Side-chain replacements in a nanobody against a radical SAM-linked protein

The target was a radical SAM-linked protein from Eubacteriales, or possibly one domain of it. Its binding site combined helices, strands and loops, with aromatic side chains set among charged ones.

Target sequence: MNSKHRLLFCKEGTAKYISHLDLMRTMQRAFLRAELPIRHTEGFNPHAFVSVALPLPVGHASRCELMDFELLDESLLEDVPSRMNPVLPEGLRVLEAYVSQRPFKELAYLRSRLELFYDRGGAEEAGRALRELFSRETLPVTKTSKRKGEIQIDLIPLVRDLEVSADKTVLTVTAIHLAQNPTVNPELLVSALSENVPDFVPDFASYLRLEPLDEALSLFR

Starting nanobody: QVQLQESGGGLVQPGGSLRLSCAASGRTISDYYMSWFRQAPGKEREFVAVAERGTGRGFYADSVQGRFTVSRDDAKNTVYLQMNSLKPEDTAVYYCAIEDATDDGLSRYYWGQGTQVTVSA

The two are predicted to dock like this:
Amino acid sequence: MNSKHRLLFCKEGTAKYISHLDLMRTMQRAFLRAELPIRHTEGFNPHAFVSVALPLPVGHASRCELMDFELLDESLLEDVPSRMNPVLPEGLRVLEAYVSQRPFKELAYLRSRLELFYDRGGAEEAGRALRELFSRETLPVTKTSKRKGEIQIDLIPLVRDLEVSADKTVLTVTAIHLAQNPTVNPELLVSALSENVPDFVPDFASYLRLEPLDEALSLFR
Amino acid sequence: QVQLQESGGGLVQPGGSLRLSCAASGRTISDYYMSWFRQAPGKEREFVAVAERGTGRGFYADSVQGRFTVSRDDAKNTVYLQMNSLKPEDTAVYYCAIEDATDDGLSRYYWGQGTQVTVSA
């Protein structure tokens, strides 16, 4: 079942460290402060009814977060970004608001960019090692699950279009990876390095979610 | 060009406290988020705390929430990390960082040289 309207927003800067729960609360308060009448939950303690497409791991940045809501006054839809942005904390910025066309279950993949930092150099070698790992028939990595403890997941069928570039100290990686069933956290690419070529574990990694994609690898909005 | 110099690390017993300082030069920190990260051997750096520009409001990793307090003194171009109720798992090199956004939504970090904190059981 699909809510009627959708936000596209970015999450960057210190907003990267806002938890999923706090993000939901922040956005709910923003609708109120922006004087945007949206549908609320029913029951004893109603609150604004919003739904995020996929949680973003804490510390990851995104250019492409999606949230569904239902605006009760359609004439205000065009004004949503200009009304919300002044009341949002730094690092959260609404880019667009529009009528929702497609349910979130059609979001199949994410395109992400990683920057892996090697303080003492060696980023080119790390890039070659990463490409070698993804040239294998299988690439199992350990994933910790709250329900199941440690499990093995094979990254080869779950990650595609891996591209790397490097200078002396920074390895840039872009990849398309499965968004749901299972969810592939791009941190698993670093896990692949640590489990197979531990000399190439980066000193620091940063993560940017670039695009949500459908099953055909077209932009999902 | 910005330079960051951390100080205040050392050896402390479990339950003890330390106060880290990070003095910045080459840039005025008032326009920037000031962050603390830590790195244990063989691991990547992990986020500890960040002090928001303007307000100085702190955001913390779950593992340190309630025990650590970040603060900034923009007039002295310095950021601090008060670490209370220290545990052996807090043992790491602590790095101060200036976080600056890039055009594509990633952050550029300028790092200090780090200061060692050791909590011996």
């Amino acid at each position: 079942m699909n809510s009627k309207h959708r936000l596209l927003f970015c999450k960057e800067g210190t907003a990267k460290y806002i938890s999923h729960l706090d993000l939901m609360r922040t956005m709910q308060r923003a609708f109120l402060r922006a004087e945007l009448p949206i549908r609320h939950t029913e029951g004893f303690n109603p609150h604004a009814f919003v739904s995020v497409a996929l949680p973003l791991p804490v510390g990851h940045a995104s250019r492409c977060e999606l949230m569904d809501f239902e605006l009760l006054d359609e004439s205000l839809l065009e004004d949503v970004p200009s009304r919300m942005n002044p009341v949002l904390p730094e690092g959260l910025r609404v880019l667009e608001a529009y009528v929702s066309q497609r349910p979130f279950k059609e979001l199949a993949y994410l395109r992400s960019r990683l920057e892996l930092f090697y303080d003492r150099g060696g980023a080119e070698e790390a890039g070659r090692a990463l490409r070698e790992l993804f040239s294998r028939e299988t690439l199992p990595v350990t994933k910790t699950s709250k329900r199941k403890g440690e499990i093995q997941i094979d990254l080869i069928p779950l990650v595609r279009d891996l591209e790397v570039s490097a200078d002396k100290t920074v390895l840039t990686v872009t990849a398309i990876h499965l968004a749901q069933n299972p969810t592939v956290n791009p941190e698993l690419l670093v896990s692949a390095l640590s489990e197979n070529v531990p000399d190439f574990v980066p000193d620091f990694a940063s993560y940017l979610r670039l695009e949500p994609l459908d099953e055909a690898l077209s932009l999902f909005r | 060009q910005v330079q960051l110099q951390e100080s205040g690390g050392g050896l402390v017993q479990p339950g003890g406290s330390l106060r880290l300082s990070c003095a910045a030069s080459g840039r005025t920190i008032s326009d920037y988020y000031m962050s603390w990260f830590r790195q244990a051997p063989g691991k990547e750096r992990e986020f500890v705390a960040v002090a928001e520009r303007g307000t100085g409001r702190g955001f913390y990793a779950d593992s340190v929430q309630g025990r650590f307090t970040v603060s900034r003194d923009d007039a002295k171009n310095t950021v601090y990390l008060q670490m209370n109720s220290l545990k052996p798992e807090d043992t790491a090199v602590y790095y101060c960082a200036i976080e600056d956004a890039t055009d594509d939504g990633l952050s550029r970090y300028y790092w200090g040289q780090g200061t060692q904190v050791t909590v011996s059981a």

The target's Thr14, Lys16 and Tyr17 lay in a helix, Arg113, Glu115 and Phe204 on strands, and Ile18 and Glu90 in loops. The nanobody met them with its framework and its binding loops, CDR1 to CDR3. Residues are numbered sequentially along each chain, not by an antibody scheme.

All structures and shifts in binding came from computation, not experiment. Each mutant was compared with the parent, meaning the best design so far, and only improvements were carried forward.

Mutant 1. V50D put aspartate in place of Val50, a CDR2 residue that rested against the target's Thr14 and Tyr17. The replacement was predicted to be strongly deleterious. No reliable binding pose emerged, probably because a carboxylate pressed against a tyrosine ring gives up its surrounding water for little in return.

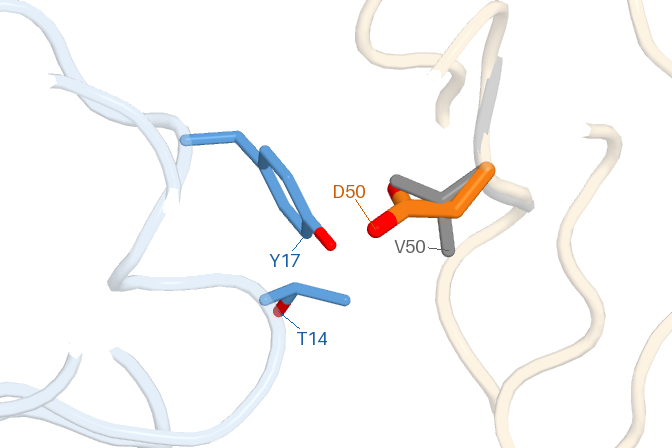
V50D laid onto the parent's pose, with the old side chain in gray, the new one in orange, and target residues Thr14 and Tyr17 in blue. These views use one predicted model apiece and draw its polar contacts as dashes; some don't hold up in repeat predictions, and the text doesn't count them.

Mutant 2. Y109L replaced a CDR3 tyrosine that hydrogen-bonded to the target's Lys16 and Tyr17 and leaned on its Phe204. The result was a large predicted loss, and the nanobody could not be placed with confidence. Leucine is hydrophobic but has neither ring nor hydroxyl, so it presumably could not link helix and strand as tyrosine had.

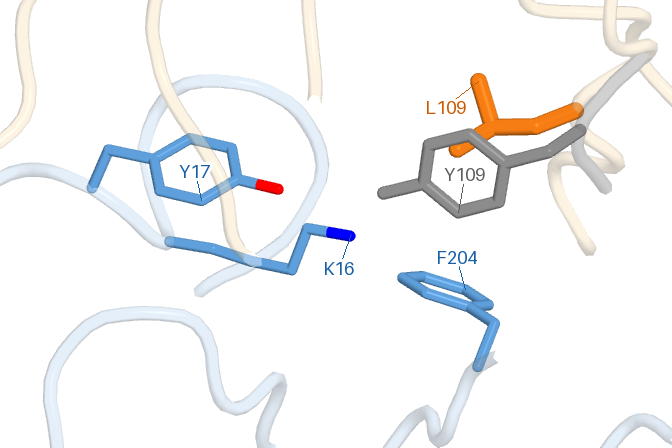
Y109L superimposed on the parent's pose, beside target residues Lys16, Tyr17 and Phe204.

Mutant 3. L106N changed a CDR3 leucine that lay across the target's strands, touching Arg113, Glu115, Ser206, Tyr207 and Leu208. It was predicted to be neutral, so the parent stayed. The modelled nanobody adopted a different pose, with Asn106 against the target's His20 and Pro55. The tie therefore said little about whether asparagine suited the original patch.

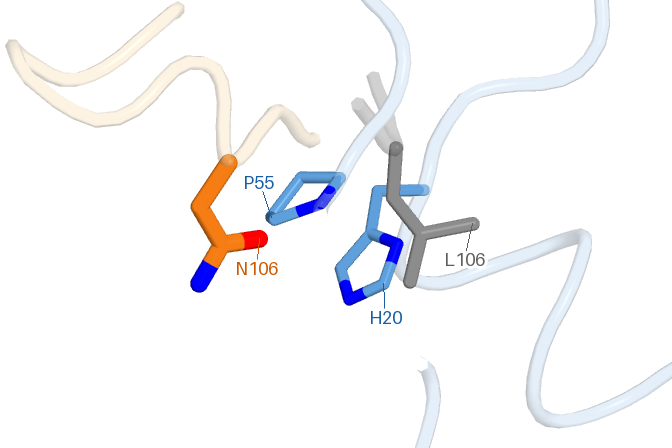
L106N with the parent laid onto the new pose, near target residues His20 and Pro55.

Mutant 4. R53K exchanged the CDR2 arginine that formed a salt bridge with the target's Glu90 for lysine. Predicted binding was essentially unchanged, and arginine was retained. Lys53 kept the bridge and also packed against Glu90, suggesting that either positive side chain could serve.

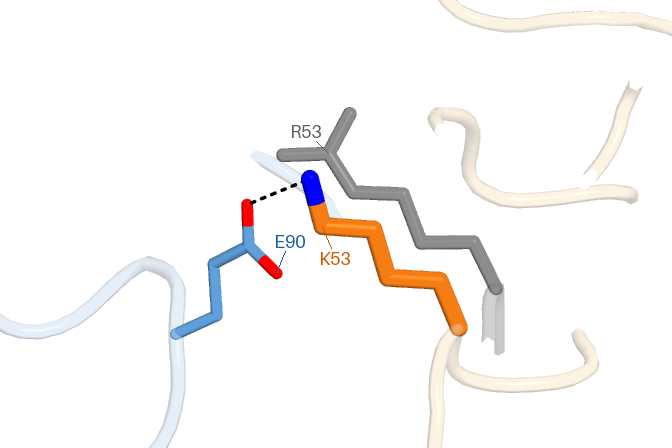
R53K beside the target's Glu90.

Mutant 5. S107R introduced arginine where a CDR3 serine hydrogen-bonded to the target's Lys16. This was predicted to destabilize the complex, and the pose became uncertain. A long, positive side chain may have been both crowded and repelled next to the lysine.

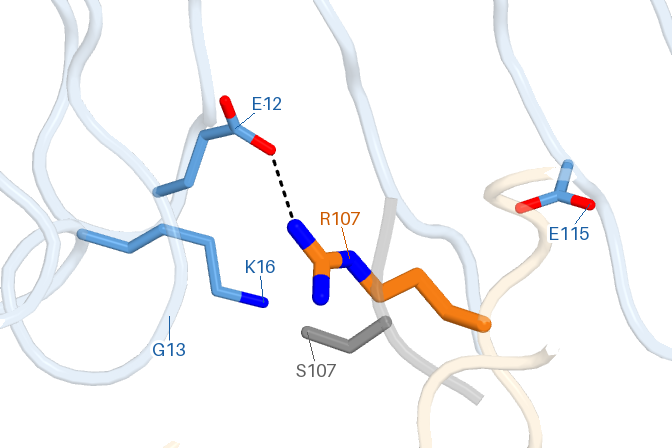
S107R with target residues Glu12, Gly13, Lys16 and Glu115.

Mutant 6. E99N altered the CDR3 glutamate that formed a salt bridge with the target's Lys16. A large predicted loss followed, with no dependable pose. Asparagine is shorter and uncharged, so it likely could neither reach the lysine as well nor balance its charge.

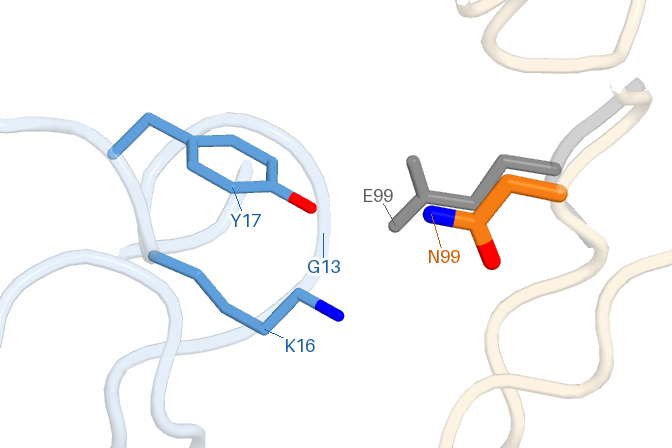
E99N with target residues Gly13, Lys16 and Tyr17.

Mutant 7. Y33D replaced a CDR1 tyrosine that lay against the target's Thr14 and Glu90 and hydrogen-bonded to the latter. The mutant was predicted to destabilize the complex severely. Its binding geometry was unresolved, but repulsion between the new aspartate and Glu90 was a plausible cause.

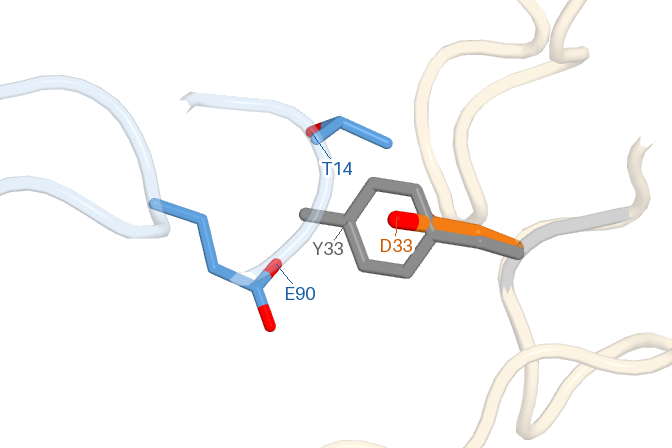
Y33D laid onto the parent's pose, next to target residues Thr14 and Glu90.

Mutant 8. Y33P put proline in place of the same tyrosine, the neighbor of the target's Thr14 and Glu90. It was predicted to be beneficial and became the parent. Pro33 only grazed Thr14, while the nanobody's Glu52 came to rest on that threonine and its Ser107 lost the hydrogen bond to the target's Lys16. Proline may have stiffened CDR1 or made room for CDR2. Since the ring proved dispensable, aspartate's problem had more likely been its charge.

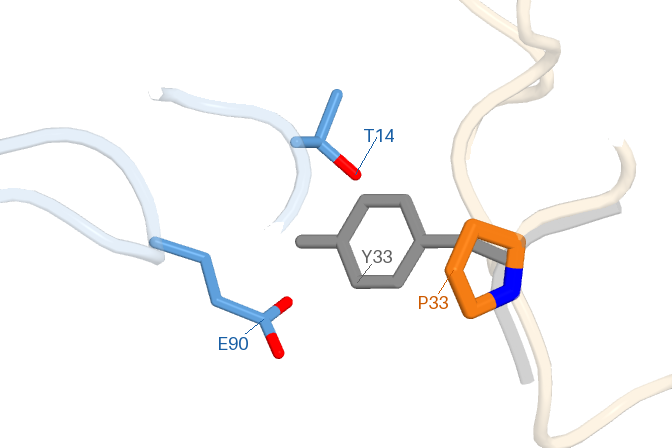
Y33P next to target residues Thr14 and Glu90.

Mutant 9. D100T changed a CDR3 aspartate that had no lasting contact with the target. It brought a predicted gain and joined Y33P in the parent. Thr100 made no persistent contact either, so the contacts did not explain the result.

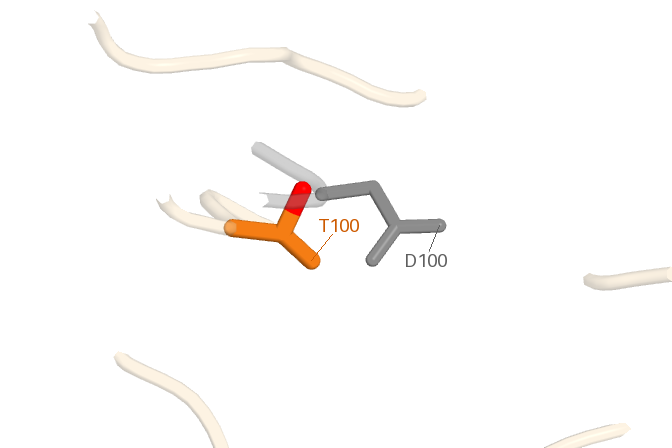
D100T, with no target residue near enough to be drawn.

Mutant 10. F59V substituted valine for a CDR2 phenylalanine that now touched the target's Tyr17 and Ile18. The replacement was predicted to be deleterious. Val59 still met Tyr17 but no longer reached Ile18, apparently being too short to cover the hydrophobic patch.

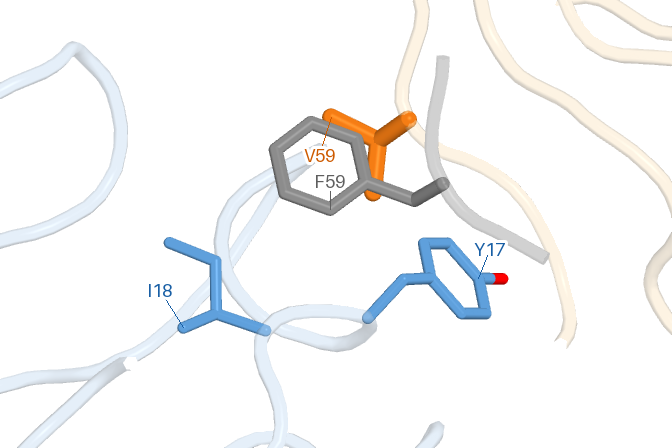
F59V with target residues Tyr17 and Ile18.

Mutant 11. Y109R placed arginine at the CDR3 position where tyrosine engaged the target's Lys16, Tyr17 and Phe204. The predicted loss was large, and no trustworthy pose was found. Arginine can form hydrogen bonds, but it would bring positive charge close to Lys16. Taken with Y109L, this suggested that the site favored an aromatic ring with a neutral polar tip.

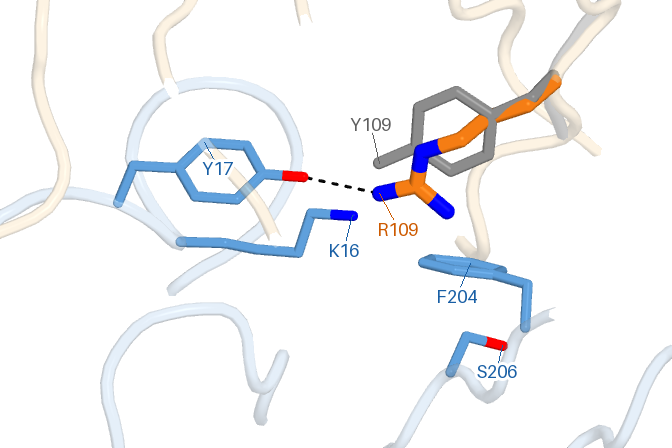
Y109R among target residues Lys16, Tyr17, Phe204 and Ser206.

Mutant 12. E99L swapped Glu99, the CDR3 salt-bridge partner of the target's Lys16, for leucine. It was predicted to be highly deleterious and left the nanobody's placement in doubt. Polar and hydrophobic replacements had now both fared badly, pointing to the negative charge as the likely requirement.

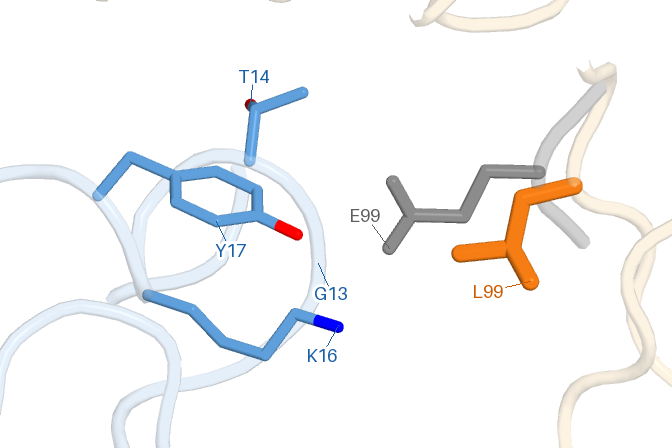
E99L superimposed on the parent's pose, with target residues Gly13, Thr14, Lys16 and Tyr17.

Mutant 13. E52R reversed the charge of the CDR2 glutamate that sat against the target's Thr14. The complex was predicted to be greatly destabilized. Arg52 hardly brushed Thr14, and the nanobody's Val50 lost its contact with the target's Tyr17. The longer, positive side chain may have eased this part of CDR2 away from the helix.

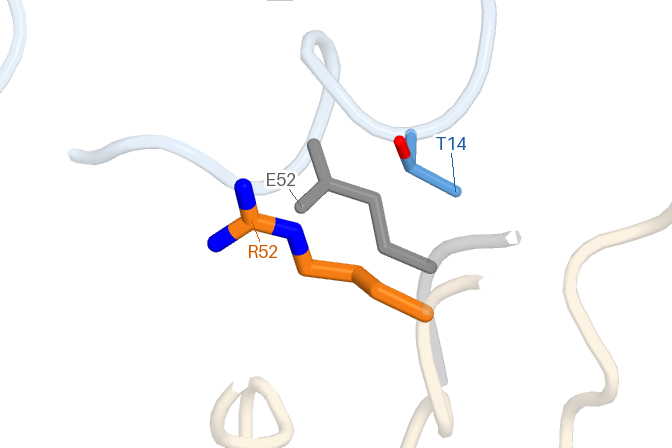
E52R beside the target's Thr14.

Mutant 14. G58A added a methyl group to a CDR2 glycine that made no consistent contact with the target. It was predicted to stabilize the complex substantially and was carried forward with Y33P and D100T. Ala58 had no regular target partner either, but the nanobody's Glu52 gained a hydrogen bond to the target's Thr14. Alanine restricts the backbone more than glycine does and may have held CDR2 in a suitable shape.

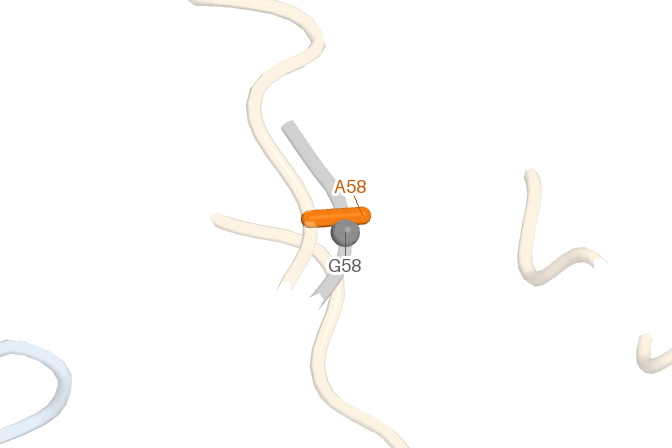
G58A, with no target residue close enough to appear.

Mutant 15. F59D put aspartate in place of Phe59 in CDR2, whose ring by then covered the target's Thr14, Tyr17 and Ile18. The outcome was a heavy predicted loss, without a convincing pose. Valine had preserved some hydrophobic contact, whereas aspartate probably forfeited it and brought a charge to a largely nonpolar surface.

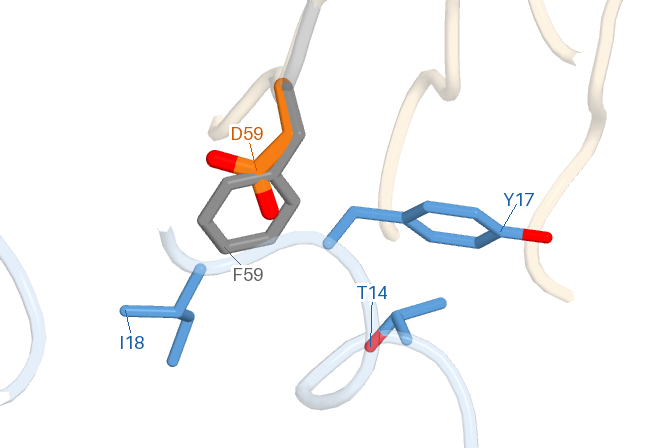
F59D laid onto the parent's pose, with target residues Thr14, Tyr17 and Ile18.

The best design combined Y33P, D100T and G58A, for a large predicted gain over the starting nanobody.

Final sequence: QVQLQESGGGLVQPGGSLRLSCAASGRTISDYPMSWFRQAPGKEREFVAVAERGTGRAFYADSVQGRFTVSRDDAKNTVYLQMNSLKPEDTAVYYCAIETATDDGLSRYYWGQGTQVTVSA

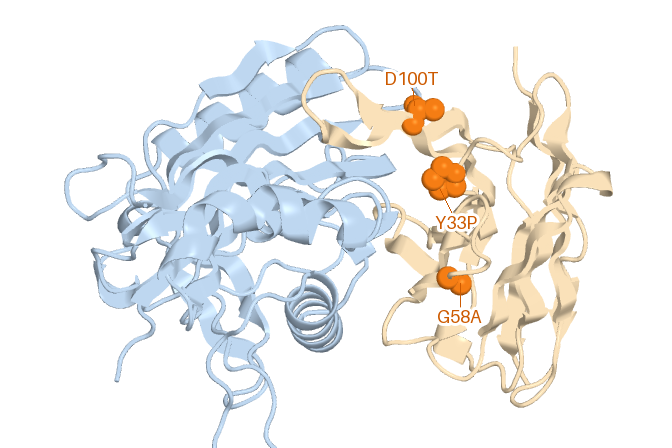
The whole final complex, with the target in pale blue, the nanobody in pale orange, and the side chains from Y33P, D100T and G58A as orange spheres.

The predictions favored a binder that closely matched the target's helix around Lys16 and Tyr17. Lys16 was best served by a negative charge at nanobody position 99, a tyrosine at 109 and a small polar residue at 107. The patch formed by Thr14, Tyr17 and Ile18 preferred a hydrophobic valine at nanobody position 50, a large aromatic ring at 59, and glutamate over arginine at 52. Opposite the target's Glu90, arginine and lysine did about equally well at position 53.

In the final model, the nanobody's Phe37 and Trp111 also lay against the target's Phe204, and its Phe47 against Tyr17. Its Arg45, Asp104 and Arg108 formed salt bridges with the target's Asp119, Arg113 and Glu115, respectively. These nanobody positions were never varied, so their importance remained untested.

The predictions disfavored acidic side chains against the hydrophobic patch or beside Glu90, arginine near Lys16, and removal of that lysine's acidic partner. They favored keeping the main contacts while adjusting positions nearby: proline at 33, threonine at 100 and alanine at 58, compact residues that touched the target little or not at all.